The target is an ASCH domain-containing protein from Pontibacter.

Target sequence: MTKAETEIIDHLHFHEKYLELVQQRRKTSTVRLGYVLPNAIQLPLVFGDMPLPEKAQIEKLDFTKSFSDLTEADALTDGFESLETLRADLKVFYPDITAEDRCTIIYFKLLPA

Starting minibinder: QILVFILEMIKRLYRRFPRRFRRIAKEVGVSEEEIDELFRVLESDDGEDYAERVGQKLFRIFVRILAAFLQ

Every structure here is computed rather than measured, and each effect on binding is a judgment drawn from how the modelled interface was rated.

The starting design is the baseline, and it stays so until a substitution outperforms it. Round one is A67T, in the binder's fifth helix, where the small alanine rests against I8 on a target strand. The result is a large predicted loss. With threonine in place, the binder has no reliably modelled position on the target. A likely explanation is that alanine's methyl group already fills the available space, so a branched side chain pushes the helix away.

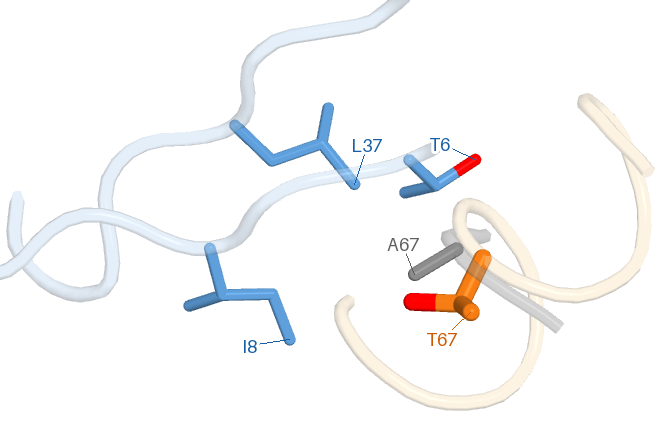
A67T beside target T6, I8 and L37, with the old side chain in gray, the new one in orange and target residues in blue. Here and below, any dashes link polar atoms that lie close in one sampled model; only those that persist from model to model count as bonds in the text.

Round two tries Q56I, earlier in the same helix, where the glutamine only grazes target A40 and I41. The variant ranks lower. Isoleucine makes no consistent contact with the target, although binder R60 gains a hydrogen bond to the backbone of target N39. The shorter, stiffer side chain probably cannot reach the loop that glutamine brushes, leaving a hydrophobic group with nothing to cover.

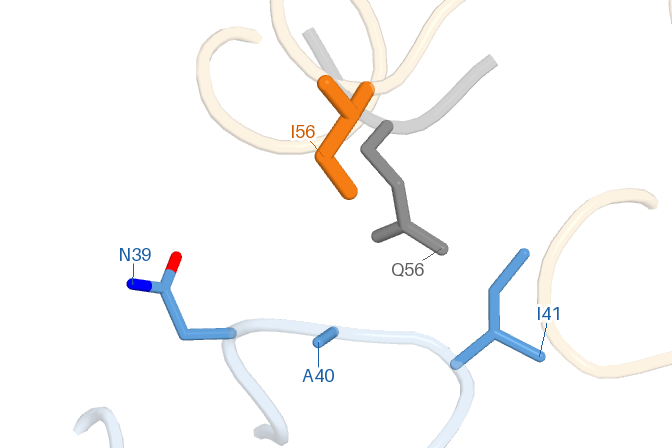
Q56I, shown with target N39, A40 and I41.

Next comes R64Y, replacing a fifth-helix arginine that is in faint contact with target I8. Predicted affinity decreases sharply. The tyrosine does settle against I8, but binder R60 loses its packing on target N39. Accommodating the rigid ring may shift the helix, so that a contact made in one place costs another nearby.

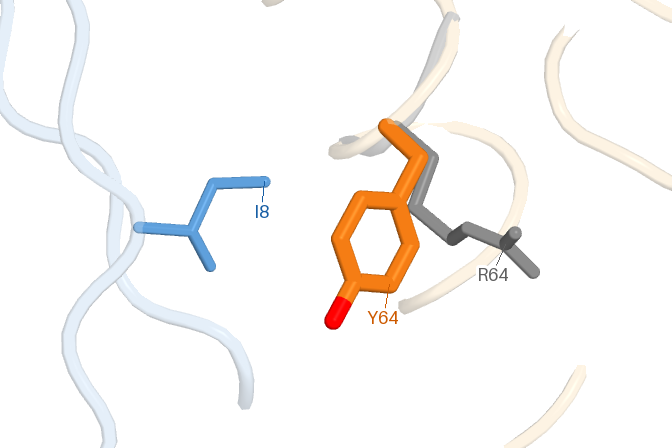
R64Y next to target I8.

In round four, L70V shortens a leucine near the binder's C-terminus that lies against target Y35. This is predicted to diminish binding severely, and the complex can no longer be modelled with confidence. Valine is still hydrophobic, but it probably falls short of the tyrosine ring. It also branches at the beta carbon, right beside the backbone, which suits a helix less well than leucine's shape does.

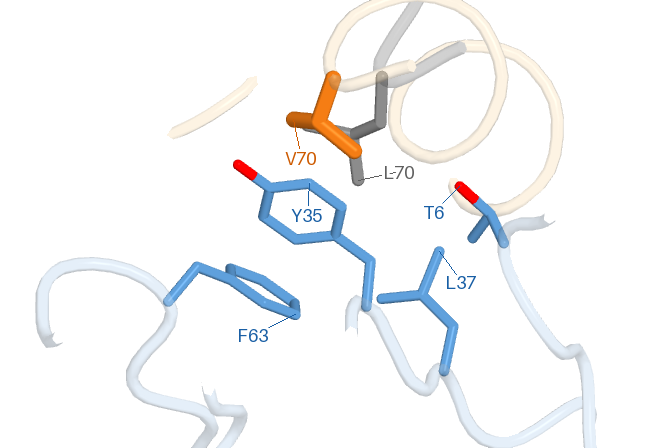
L70V among target T6, Y35, L37 and F63.

Round five, A67E, returns to the binder alanine that sits against target I8. It underperforms badly in silico, and no dependable binding arrangement emerges. Glutamate is comfortable in helices, so the trouble more likely comes from its size, compounded by a negative charge pressed against a hydrocarbon side chain.

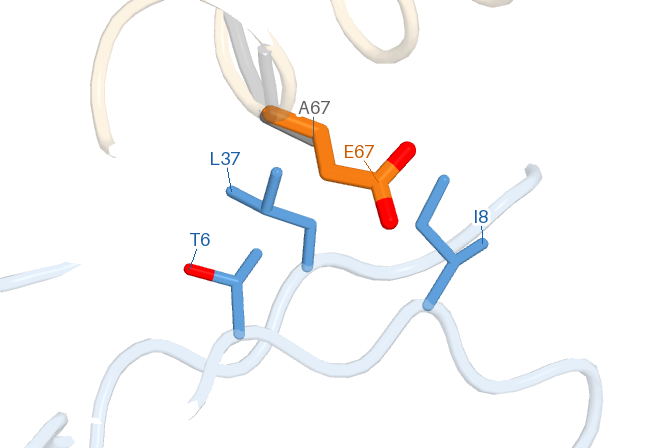
A67E, with target T6, I8 and L37.

A67V puts a nonpolar side chain at the same spot, again in place of the methyl group touching target I8. It ranks far lower, with the binder's placement left uncertain. Polar, charged and hydrophobic replacements have now fared alike. All are bigger than alanine, which suggests that the helix passes too close to the target here to allow extra bulk.

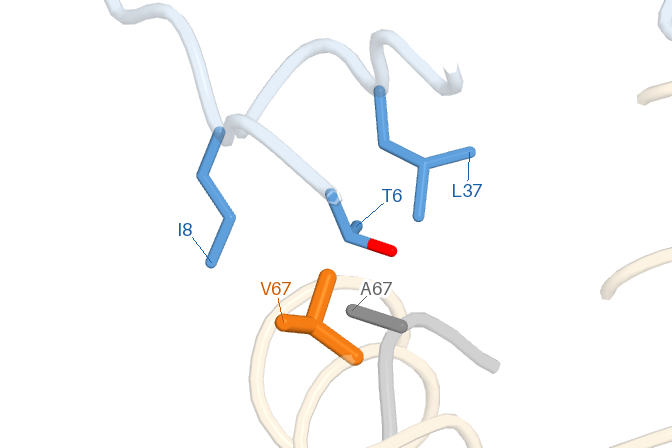
A67V, with target T6, I8 and L37.

Round seven moves to the binder's first helix with L3I, where the leucine just skims target I41. Predicted binding is essentially unchanged, so the baseline keeps its leucine. The isoleucine packs more fully against I41, yet the ranking does not reward it. This position seems to lie at the rim of the interface, where either of two similar hydrophobic shapes will serve.

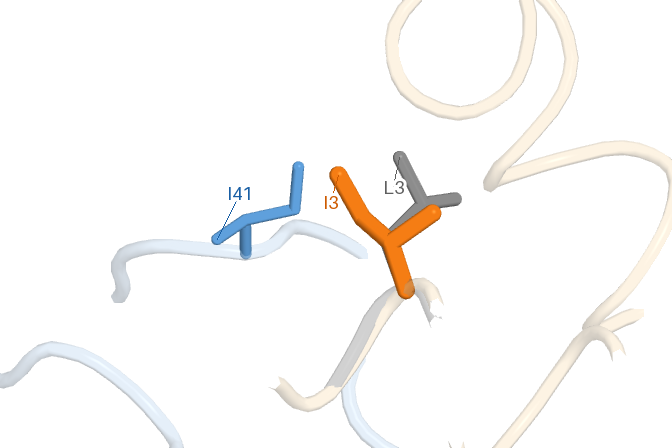
L3I beside target I41.

Q71H changes the binder's last residue, a glutamine beyond the fifth helix that lightly touches target T6. The outcome is a predicted loss. Histidine brushes both T6 and K3 of the target without packing firmly on either. Contacts this slight do not explain the drop.

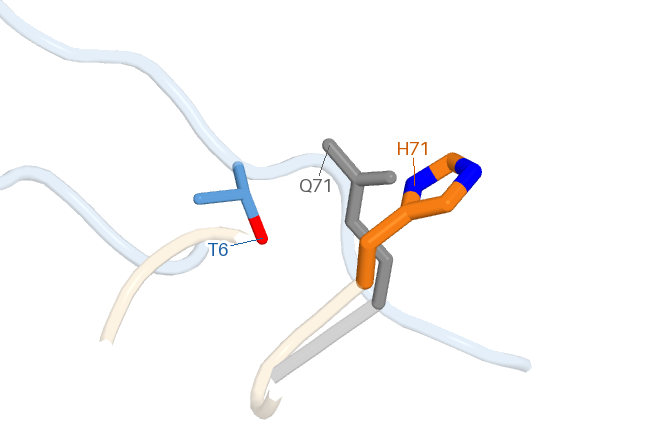
Q71H near target T6.

Round nine is I2R. This first-helix isoleucine nestles among target I41, I58, K60 and L61, while its backbone forms a hydrogen bond with the backbone of target E59. Predicted affinity decreases steeply. Arginine makes only glancing contact with target I58, E59 and K60, and the backbone bond is gone. Binder L66 picks up packing on target F63, which does not make up the difference. The isoleucine appears to be an anchor, filling a largely hydrophobic niche that suits a long, charged side chain poorly.

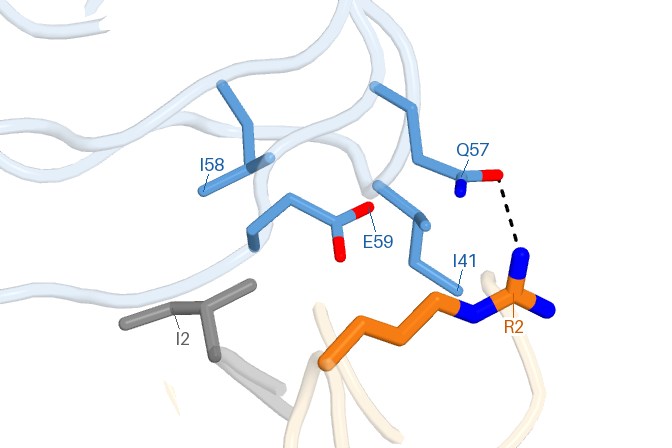
I2R with target I41, Q57, I58 and E59, the old binder laid onto the new pose.

With L70I, the binder leucine that leans on target Y35 is exchanged for its isomer. The design ranks lower, though the fall is smaller than with valine. Isoleucine still packs on Y35, so its extra carbon seems to preserve the necessary reach. Both replacements are beta-branched, and the remaining deficit may reflect a less comfortable helix or a poorer angle against the ring.

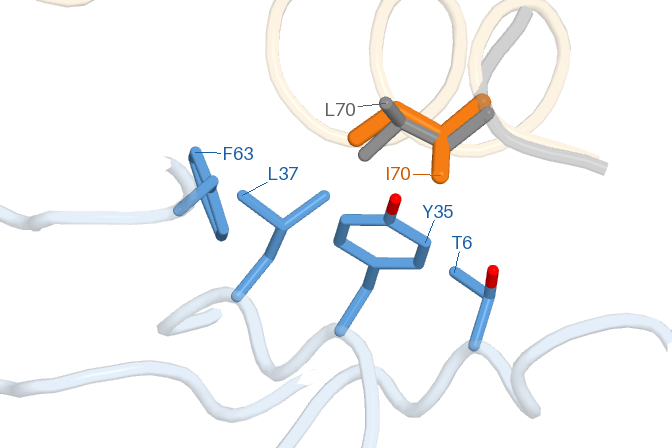
L70I among target T6, Y35, L37 and F63.

Round eleven tests F59I. The phenylalanine projects from the binder's fifth helix and spreads across target N39, A40 and I41. The substitution is predicted to diminish binding greatly, and the binder is left without a convincing placement. A broad, flat ring can cover this stretch of loop, whereas a compact aliphatic side chain presumably cannot. Hydrophobicity alone does not seem to be enough.

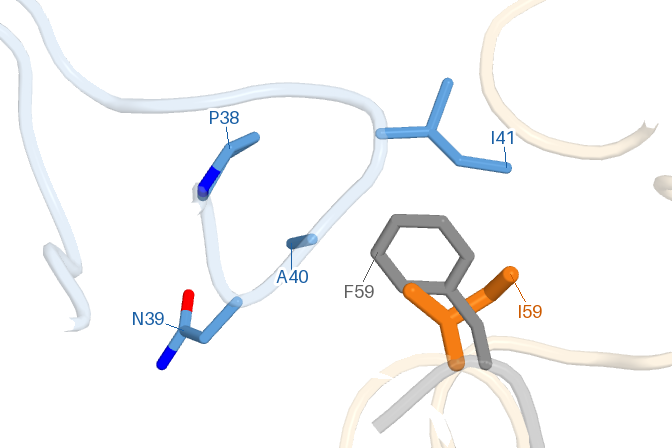
F59I facing target P38, N39, A40 and I41.

One helical turn along, V63R replaces a binder valine that contacts target I8 and L37. A heavy predicted loss follows, and the modelled complex becomes unreliable. Those target residues form a hydrophobic patch with no obvious partner for a positive charge. Arginine would probably have to bury its charged tip there or pry the helix off the surface.

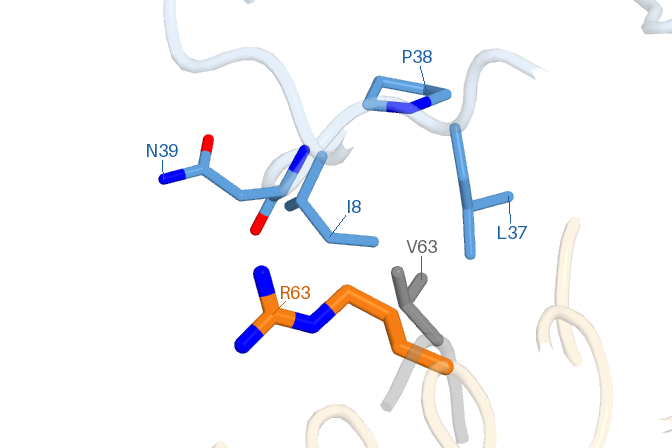
V63R facing target I8, L37, P38 and N39.

Round thirteen, Q1Y, alters the binder's N-terminal residue, a glutamine lying against target E59. The variant underperforms in silico. Tyrosine forms a backbone-to-backbone hydrogen bond with E59, but the packing that glutamine supplied disappears. Because the new bond makes no use of the ring, the substitution may simply trade a useful side chain for an idle one.

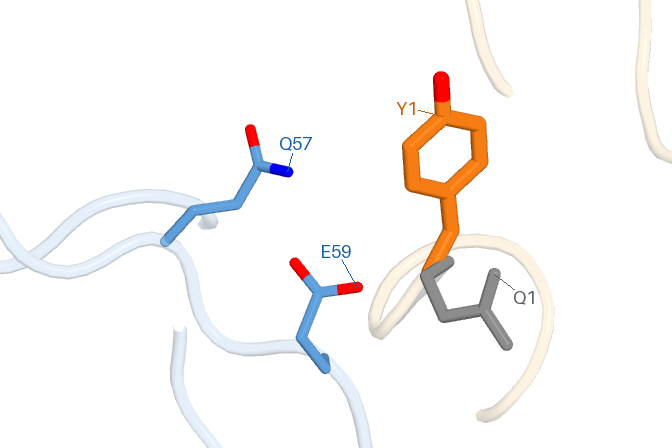
Q1Y alongside target Q57 and E59.

F62M changes a phenylalanine in the binder's fifth helix that has no lasting contact with the target. Predicted affinity increases, and F62M becomes part of the baseline. Methionine makes no steady target contact either, but binder I2 now also packs against target P38. The effect is presumably indirect: a slimmer, more flexible side chain may let the binder's helices settle a little differently. The contacts alone cannot establish that.

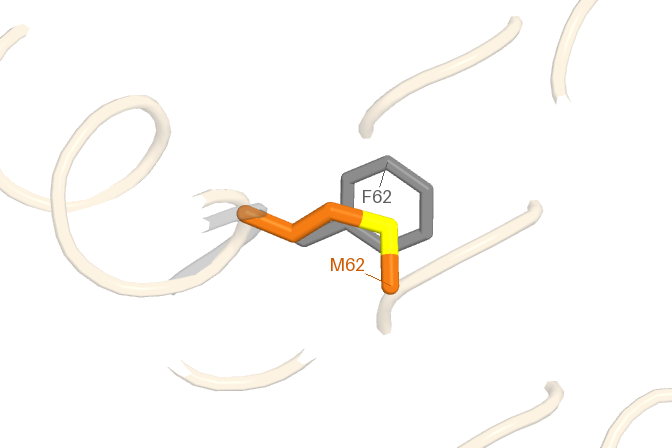
F62M, with no target residue close enough to be drawn.

Round fifteen adds F5S to the F62M baseline, in which this first-helix phenylalanine rests on target L61. It ranks lower. Serine has no sustained contact with the target, and binder I2 loses its packing on target P38 and K60, along with a backbone hydrogen bond that it makes to target I58 in the baseline. Serine is probably too short to reach L61, and the gap it leaves may loosen the start of the helix.

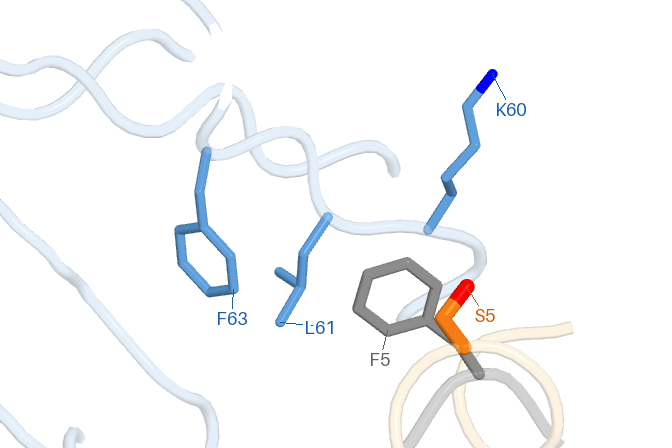
F5S opposite target K60, L61 and F63.

V63I lengthens the binder valine that meets target I8 and L37 by a single carbon. In silico it performs about as well as the baseline, so valine stays. Isoleucine keeps both partners. Elsewhere, binder L70 gains packing on target L37 but loses it on F63, and the backbone of binder Q71 forms a hydrogen bond to target K3. Binder I2 gives up its P38 contact and its backbone bond to I58. These shifts seem to cancel out, and the patch appears to accept a slightly larger side chain that remains hydrophobic.

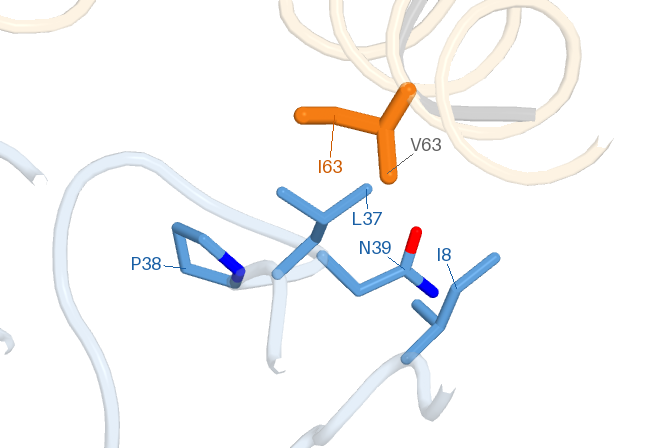
V63I facing target I8, L37, P38 and N39.

Round seventeen is F5Q, again replacing the binder phenylalanine that lies on target L61. It is predicted to boost binding, and it joins F62M in the baseline. Glutamine still packs against L61 and also forms a hydrogen bond with that residue's backbone. The gain comes even though binder I2 loses its P38 contact and its backbone bond to I58, and binder L70 lets go of target F63. Unlike serine, glutamine is long enough to reach the strand, and unlike phenylalanine, it has an amide that can pair with the backbone there. That combination is the likely advantage.

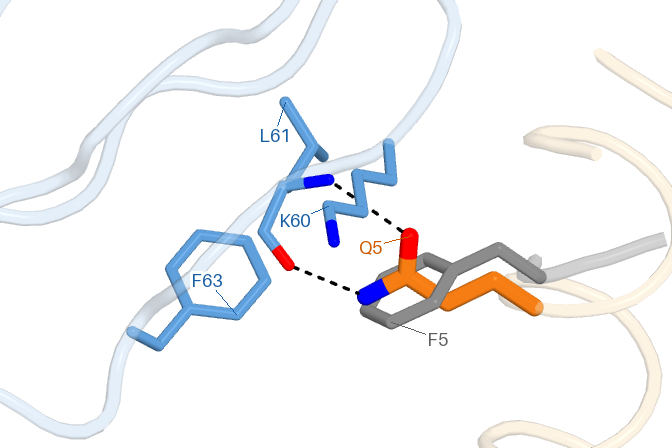
F5Q opposite target K60, L61 and F63.

The best design overall is F5Q+F62M, which ranks far higher than the starting minibinder and has a confidently predicted interface.

Final sequence: QILVQILEMIKRLYRRFPRRFRRIAKEVGVSEEEIDELFRVLESDDGEDYAERVGQKLFRIMVRILAAFLQ

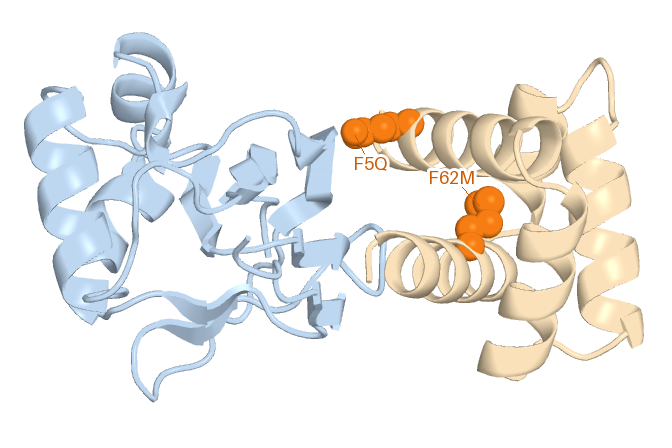
The whole final complex, with the target in pale blue, the binder in pale orange and the side chains that differ from the start as orange spheres.

For this target, the predictions favor a binder that holds on with two helices. On the first, keep a hydrophobic anchor like I2 among target I41, I58, K60 and L61, with its backbone bonded to target E59. Position 5 does best with glutamine, which both packs on target L61 and bonds to its backbone. Binder M9 covers target F63, though it was never varied.

On the fifth helix, the predictions favor a close match of shapes. Position 59 wants an aromatic ring across target P38 to I41, and position 63 wants valine or isoleucine against target I8 and L37. Alanine is preferred at 67, tight against target I8, and leucine at 70, reaching target Y35. Binder L66 and R60, both untested, add contacts with target L37 and N39 respectively. Around the edges, the glutamines at binder positions 1, 56 and 71 and the arginine at 64 outrank the replacements tried. Away from the interface, methionine is favored over phenylalanine at 62.

The predictions argue against extra bulk at binder position 67, arginine at the hydrophobic positions 2 and 63, smaller side chains at 59 and 70, and one as short as serine at 5. They also caution against judging a substitution by one new contact, since that contact may add nothing or come at the expense of another.